Engineer: The target is the ribosomal-processing cysteine protease Prp from Anaerotignum, and the binder is a nanobody, numbered sequentially along its chain.

Target: MTEITYTMENGRYTLEAKGHAGYDKHGNDIICAAISALLQMGWAGMERECYAKGEQKQEEGYFWFDCVVSDENRKEADTLMKAVIEGLKLIEEGAPEYLKVQQKGGGGNQN

Starting design: DVQLVESGGGLVQAGGSLRVSCAASGRTSSAIFMGWFRQAPGKEREFVAAILTGEDFRYYADSVKGRFTISRDSAKNTVYLQMNSLKPEDTAVYYCAALELTEEEEKPRRQPLSYWGQGTQVTVSS

Backbone model:
Amino acid sequence: MTEITYTMENGRYTLEAKGHAGYDKHGNDIICAAISALLQMGWAGMERECYAKGEQKQEEGYFWFDCVVSDENRKEADTLMKAVIEGLKLIEEGAPEYLKVQQKGGGGNQN
Amino acid sequence: DVQLVESGGGLVQAGGSLRVSCAASGRTSSAIFMGWFRQAPGKEREFVAAILTGEDFRYYADSVKGRFTISRDSAKNTVYLQMNSLKPEDTAVYYCAALELTEEEEKPRRQPLSYWGQGTQVTVSS
Repeated sequence: MTEITYTMENGRYTLEAKGHAGYDKHGNDIICAAISALLQMGWAGMERECYAKGEQKQEEGYFWFDCVVSDENRKEADTLMKAVIEGLKLIEEGAPEYLKVQQKGGGGNQN
Repeated sequence: DVQLVESGGGLVQAGGSLRVSCAASGRTSSAIFMGWFRQAPGKEREFVAAILTGEDFRYYADSVKGRFTISRDSAKNTVYLQMNSLKPEDTAVYYCAALELTEEEEKPRRQPLSYWGQGTQVTVSS
């Protein structure tokens, strides 16, 4: 199971994906490939299109970034982050035993 | 139903190039992901390359970056893998795969369906 936690608040965007495992059974390695592609697209878009400044780490079973964008790029970064999260949630909906997506740290800030 | 048929495999010398194709028959694309996996003798199947269909985002395994290029012809529902600078370690059966979400009448939400081709052999000799 892959567990993804994310935050998006005041022009700062964080995402952490942990766990891999067991997803090569019955062809569910394709589900993990799709998750990885969405995560990579998310970071590539933050860096290249939104000019985010921050850090990114990637290793087997682990993906993480923490970045900030200027006020000028905030709408684009919000849209990109939401699109990545919605894509991940579509996979979670169809494959809940392989993926869990949670927003952290911002629970009290939802309007 | 979707059926995937690979073609274009064969024998090639190291440093050479080969293009493999994957044609999907059946329904037009509700696939969210199409791509390639490979399995060498005695090894686990590993990811090679894929396209997220809605965004045309291409994603590659590190071992093939810069050498392989994935592309898609959505009108023909076909995915291609151009393999350049081939190495003996690229020898494997290459499988096409697709992931789609479809509605099941008896289910309250979309269900993921994965489809796999029969595979095409690529052999790279020194």

How does it sit?

Analyst: Every structure and binding outcome here is a computer prediction, not a measurement. The nanobody lies across a mostly helical surface. Its framework residues Phe37 and Trp116 cover target Asp29 and Ile30, while Arg45 forms a salt bridge with that aspartate. Phe33 in CDR1 meets target Ile30, Ala33 and Ala34. CDR2 covers the target from Ser36 to Met41, and CDR3 reaches its Leu90, Glu93 and Gly94. Each round is compared with the template, the best design so far.

Engineer: Does R110Q+S114A improve, impair or maintain binding?

Analyst: It is predicted to impair it. In CDR3, Arg110 grazes target Leu90, Glu93 and Gly94, and Ser114 grazes target Gly27 and Ile30. The variant has no reliable pose. Losing a positive charge near Glu93 may matter, but such light contacts explain little.

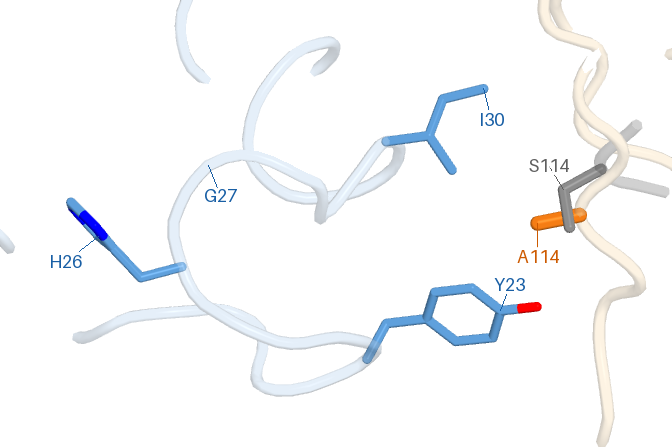
S114A near target Tyr23, His26, Gly27 and Ile30, with the old side chain gray, the new one orange and target residues blue. The close-ups each come from a single predicted structure, whose polar contacts are dashed; only those that persist from model to model count as bonds in the text.

Engineer: I'm tempted to drop I32F+F33L. Would I miss a better binder?

Analyst: Yes, predicted binding is far better, and this becomes the template. In CDR1, Ile32 only brushes target Ile91, whereas Phe32 nestles against Leu38, Gly87 and Ile91. Leu33 keeps target Ile30 and Ala34 but gives up Ala33, and binder Leu101 gains target Ile91. The ring plausibly fills space beside the glycine, though the two mutations can't be credited separately.

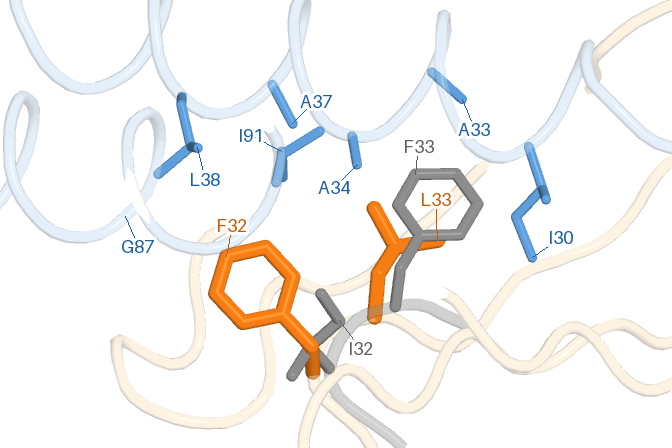
I32F+F33L among target Ile30, Ala33, Ala34, Leu38, Gly87 and Ile91.

Engineer: Where does L33Q+P112R stand against the template?

Analyst: Far behind in the predictions, with no dependable placement. Leu33 rests on target Ile30 and Ala34, and Pro112 in CDR3 on target Gly94 and Ala95. Glutamine brings a polar amide to a greasy patch, and arginine brings bulk and charge to a close approach. Either could be responsible.

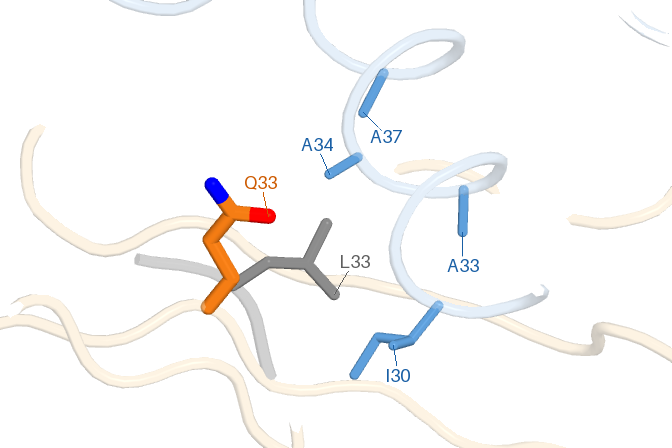
L33Q laid onto the template's pose, near target Ile30, Ala33, Ala34 and Ala37.

Engineer: Is A98V+L99V a weaker or stronger partner?

Analyst: Much weaker, as modelled. Both CDR3 residues face target Ile30, Ala98 lightly and Leu99 firmly, and the variant finds no trustworthy pose. Valine may crowd the first position or fall short at the second.

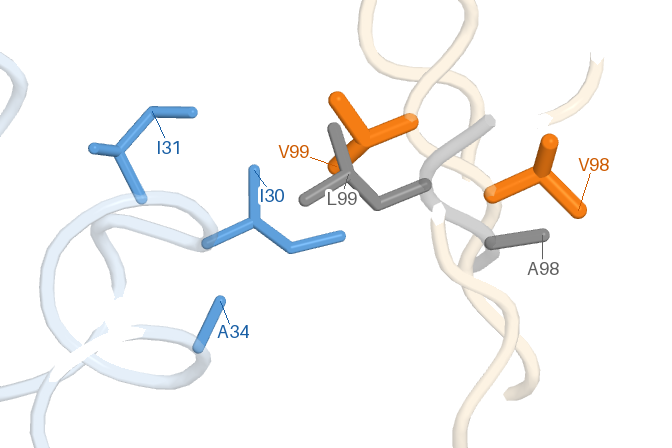
A98V+L99V beside target Ile30, Ile31 and Ala34.

Engineer: Does F32I+F57G improve on the template?

Analyst: No, predicted binding declines sharply, and the pose becomes uncertain. This removes the Phe32 ring from target Leu38, Gly87 and Ile91, and the CDR2 Phe57 ring from target Gln40 and Met41. Isoleucine and glycine probably leave too much of that surface uncovered.

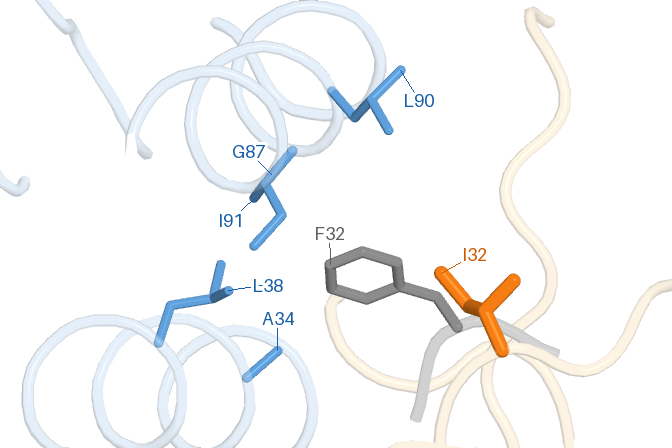
F32I laid onto the template's pose, near target Ala34, Leu38, Gly87, Leu90 and Ile91.

Engineer: How would A97G+R110N change engagement?

Analyst: It is expected to weaken it greatly, leaving no settled pose. Ala97 in CDR3 just skims target Ile30, but in this template Arg110 forms a salt bridge with target Glu93 and a backbone hydrogen bond with Gly94. Short, neutral asparagine cannot replace the bridge, and glycine may loosen the loop's base.

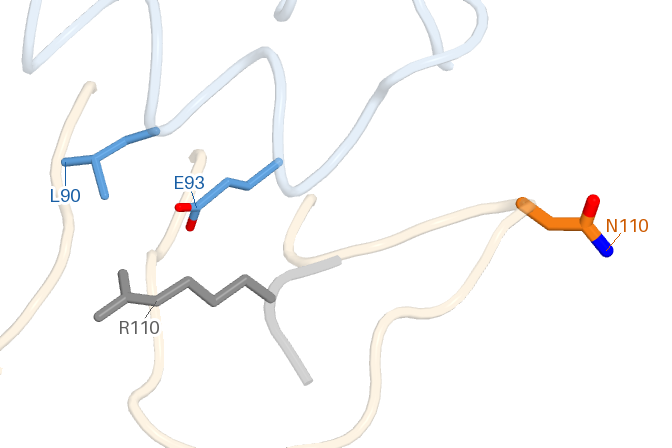
R110N laid onto the template's pose, near target Leu90 and Glu93.

Engineer: What is your estimate for E55Y+A98G?

Analyst: It likely impairs binding, by the prediction. In CDR2, Tyr55 keeps the glutamate's contact with target Met41 and adds Ala83, while Gly98 skims target Ile30 as alanine does. Binder Phe57 gains target Ala44 and binder Arg109 gains target Glu93, but Leu101 loses target Ile91. The contacts don't clearly explain the decline.

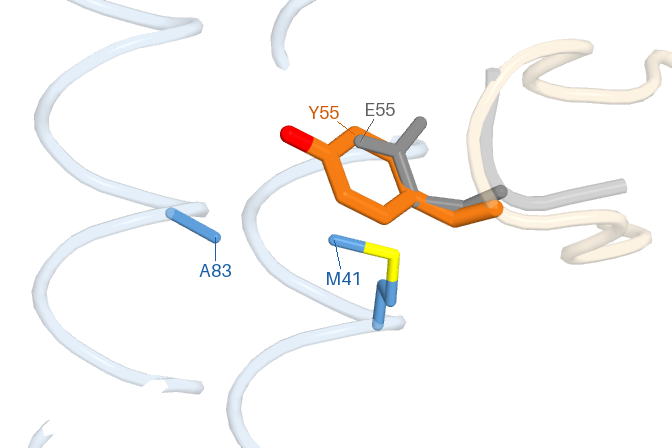
E55Y beside target Met41 and Ala83.

Engineer: Would dropping F32M+L101K cost me a better binder?

Analyst: No, its computed binding is far worse. Phe32 and CDR3's Leu101 share target Ile91, with the ring also on Leu38 and Gly87 and the leucine on Leu90. Flexible methionine and charged lysine may suit this hydrophobic patch poorly, and no convincing pose remains.

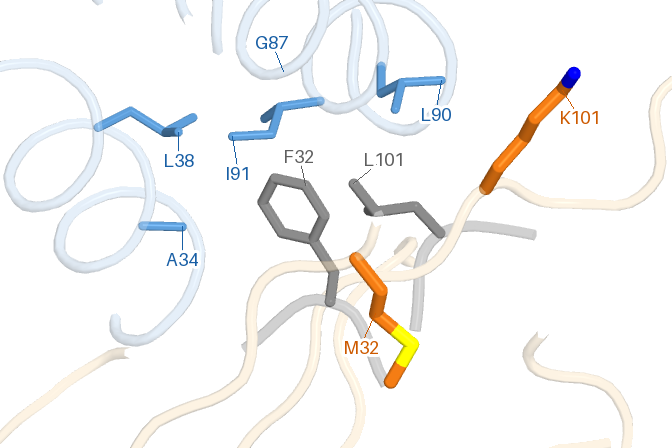
F32M+L101K near target Ala34, Leu38, Gly87, Leu90 and Ile91.

Engineer: Where does G54A+P112A stand?

Analyst: Ahead in predicted binding, so it becomes the template. Position 54 in CDR2 has no steady target contact as either residue. Pro112 lies on target Gly94 and Ala95; Ala112 gives up Ala95 but stays on Gly94 and forms a backbone hydrogen bond with it. Unlike proline, alanine has a backbone NH to donate, which may help. Binder Phe32 also gains target Ala34, while Arg110 gains target Leu90 and a backbone hydrogen bond to Glu93. A contribution from Ala54 can't be excluded.

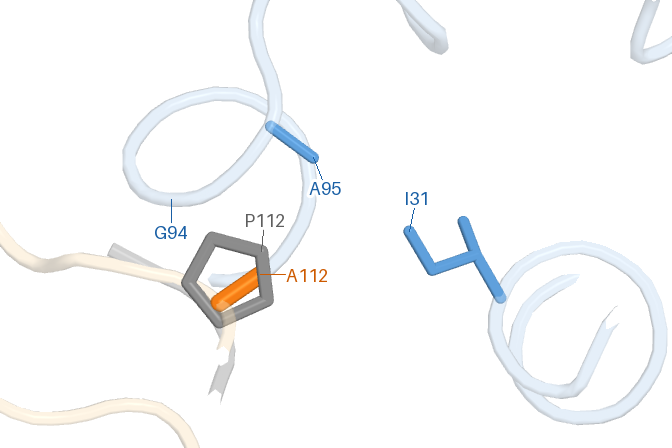
P112A beside target Ile31, Gly94 and Ala95.

Engineer: Is L52M+R110A weaker or stronger?

Analyst: Weaker, the model suggests. In CDR2, Met52 keeps the leucine's contacts with target Ala37 and Leu38 and adds Met41. Ala110 still touches target Glu93 and keeps the backbone hydrogen bond, but loses the salt bridge and target Leu90. Those losses may outweigh any gain from methionine.

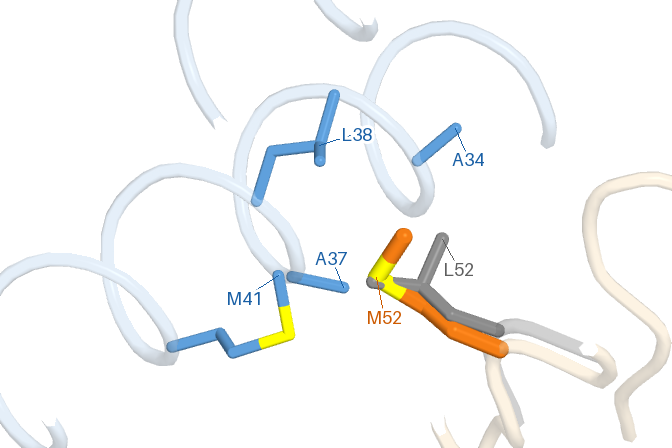
L52M beside target Ala34, Ala37, Leu38 and Met41.

Engineer: Does L33I+L101P bind better than the template?

Analyst: No, it is predicted to bind far worse and has no reliable pose. Leu33 sits on target Ile30 and Ala34, and Leu101 on target Leu90 and Ile91. Both replacements are nonpolar, so shape is the likelier problem: isoleucine branches nearer the backbone, and proline shortens the reach and constrains the loop.

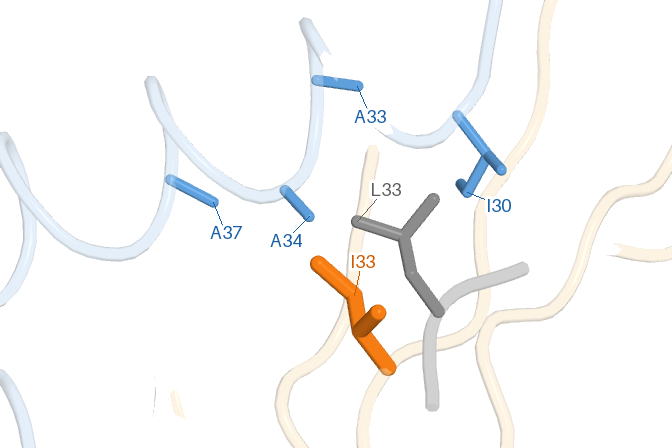
L33I near target Ile30, Ala33, Ala34 and Ala37.

Engineer: What would L52G+A112V do to engagement?

Analyst: It weakens modelled engagement severely, and the placement becomes unclear. Glycine strips away the side chain covering target Ala37 and Leu38. Valine adds branching where Ala112 lies against target Gly94, which might disturb their hydrogen bond.

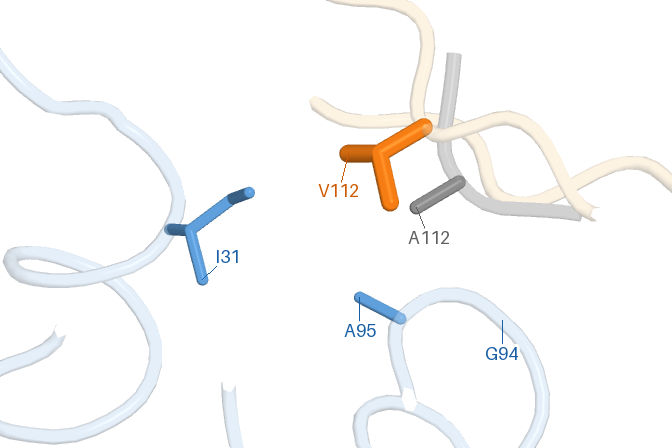
A112V near target Ile31, Gly94 and Ala95.

Engineer: Does L101I+S114D improve, impair or maintain binding?

Analyst: It is predicted to improve it, making this the template. Ile101 keeps target Leu90 but loses Ile91. Ser114 grazes target Ile30, and Asp114 grazes both Ile30 and Gly27. Arg110 loses its backbone hydrogen bond to target Glu93. These contacts don't account for the gain.

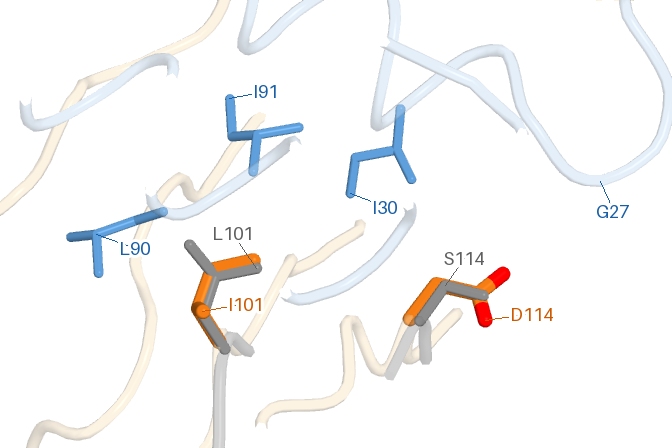
L101I+S114D near target Gly27, Ile30, Leu90 and Ile91.

Engineer: If I set aside T53V+Q111K, do I miss a better binder?

Analyst: No, predicted binding is about the same, so the template stays. Position 53 in CDR2 has no steady target contact before or after, and CDR3's Lys111 only brushes target Gly94, as glutamine does. Binder Leu99 loses target Ile31. Both mutated positions seem peripheral.

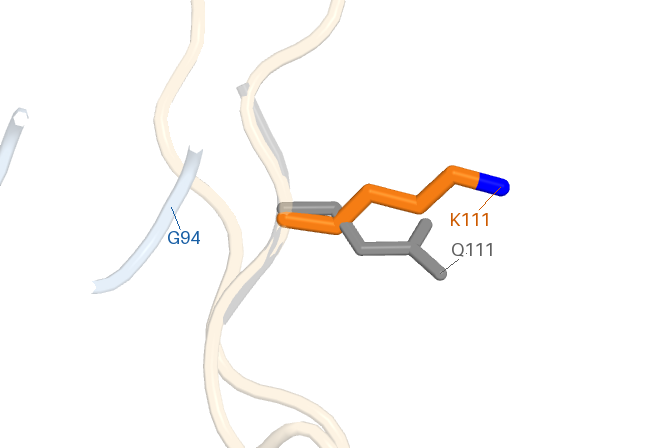
Q111K beside target Gly94.

Engineer: How does F32M+L99K compare with the template?

Analyst: It is computed to fall far behind, with no dependable pose. Phe32 now spans target Ala34, Leu38, Gly87, Leu90 and Ile91, and Leu99 covers target Ile30 and Ile31. Methionine lacks the ring's broad face, and lysine could bury a charge against the isoleucines. As before, Met32 comes paired with a lysine, so its own effect is unknown.

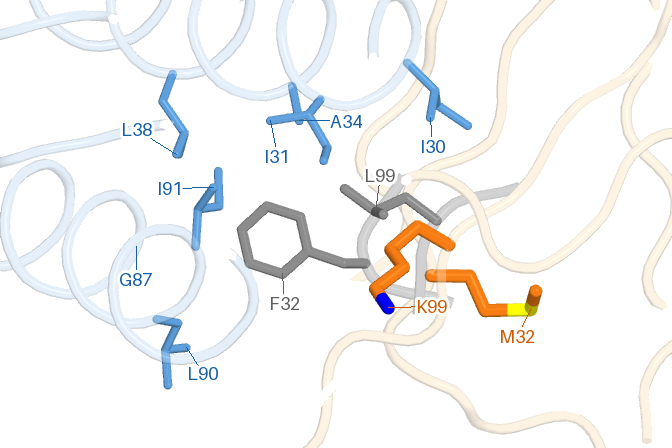
F32M+L99K laid onto the template's pose, near target Ile30, Ile31, Ala34, Leu38, Gly87, Leu90 and Ile91.

Engineer: Is L99S+A112K a weaker or stronger partner?

Analyst: Weaker in the prediction, and it binds in a different pose. Ser99 keeps target Ile31 but loses Ile30. Lys112 gives up the contact and hydrogen bond with target Gly94, instead forming a salt bridge with target Asp29 and touching target Ile31 and Tyr98. The new arrangement apparently doesn't repay those losses.

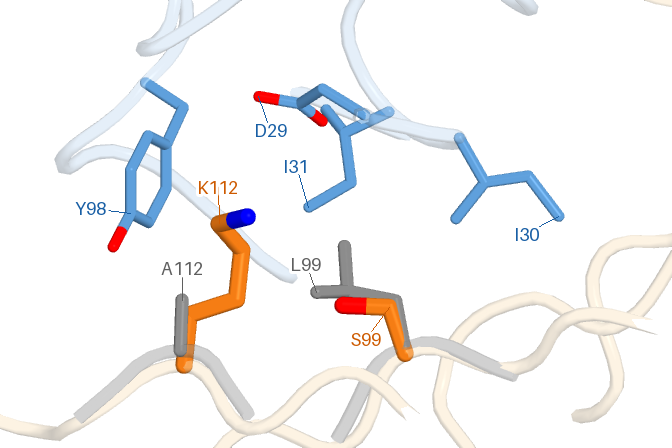
L99S+A112K with the old binder laid onto the new pose, near target Asp29, Ile30, Ile31 and Tyr98.

Engineer: Which design is best overall?

Analyst: The one carrying I32F+F33L+G54A+L101I+P112A+S114D. It is predicted to bind far better than the start, with a confidently modelled interface.

Final design: DVQLVESGGGLVQAGGSLRVSCAASGRTSSAFLMGWFRQAPGKEREFVAAILTAEDFRYYADSVKGRFTISRDSAKNTVYLQMNSLKPEDTAVYYCAALEITEEEEKPRRQALDYWGQGTQVTVSS

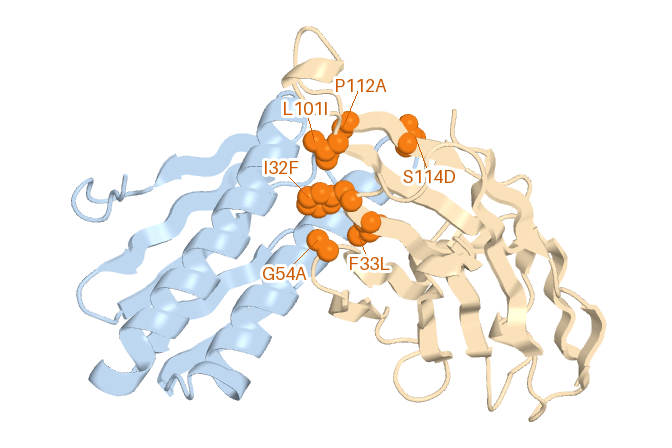
The final complex, with the target pale blue, the binder pale orange and side chains that differ from the start as orange spheres.

Engineer: What does this target want from a binder?

Analyst: The predictions favor well-fitted hydrophobic side chains against its helices. That means an aromatic Phe32 in the patch around target Leu38, Gly87 and Ile91, Leu33 and Leu99 around target Ile30, and isoleucine or leucine at 101 against target Leu90. In CDR2, they favor keeping Leu52 on target Ala37 and Leu38, and Phe57 on target Gln40 and Met41. At the edge, they favor a long, positive Arg110 for target Glu93 and a small Ala112 whose backbone can bond to target Gly94. The unmutated Phe37, Arg45, Phe47, Tyr59 and Trp116 supply further contacts, including the salt bridge to target Asp29.

The predictions argue against polar or charged residues at 33, 99 and 101, glycine at 52 or 57, neutral replacements for Arg110, and bulky side chains at 112. Even similar nonpolar swaps, at 33 or 99, appear in much poorer variants. Since every round pairs two mutations, these preferences for individual positions remain inferences.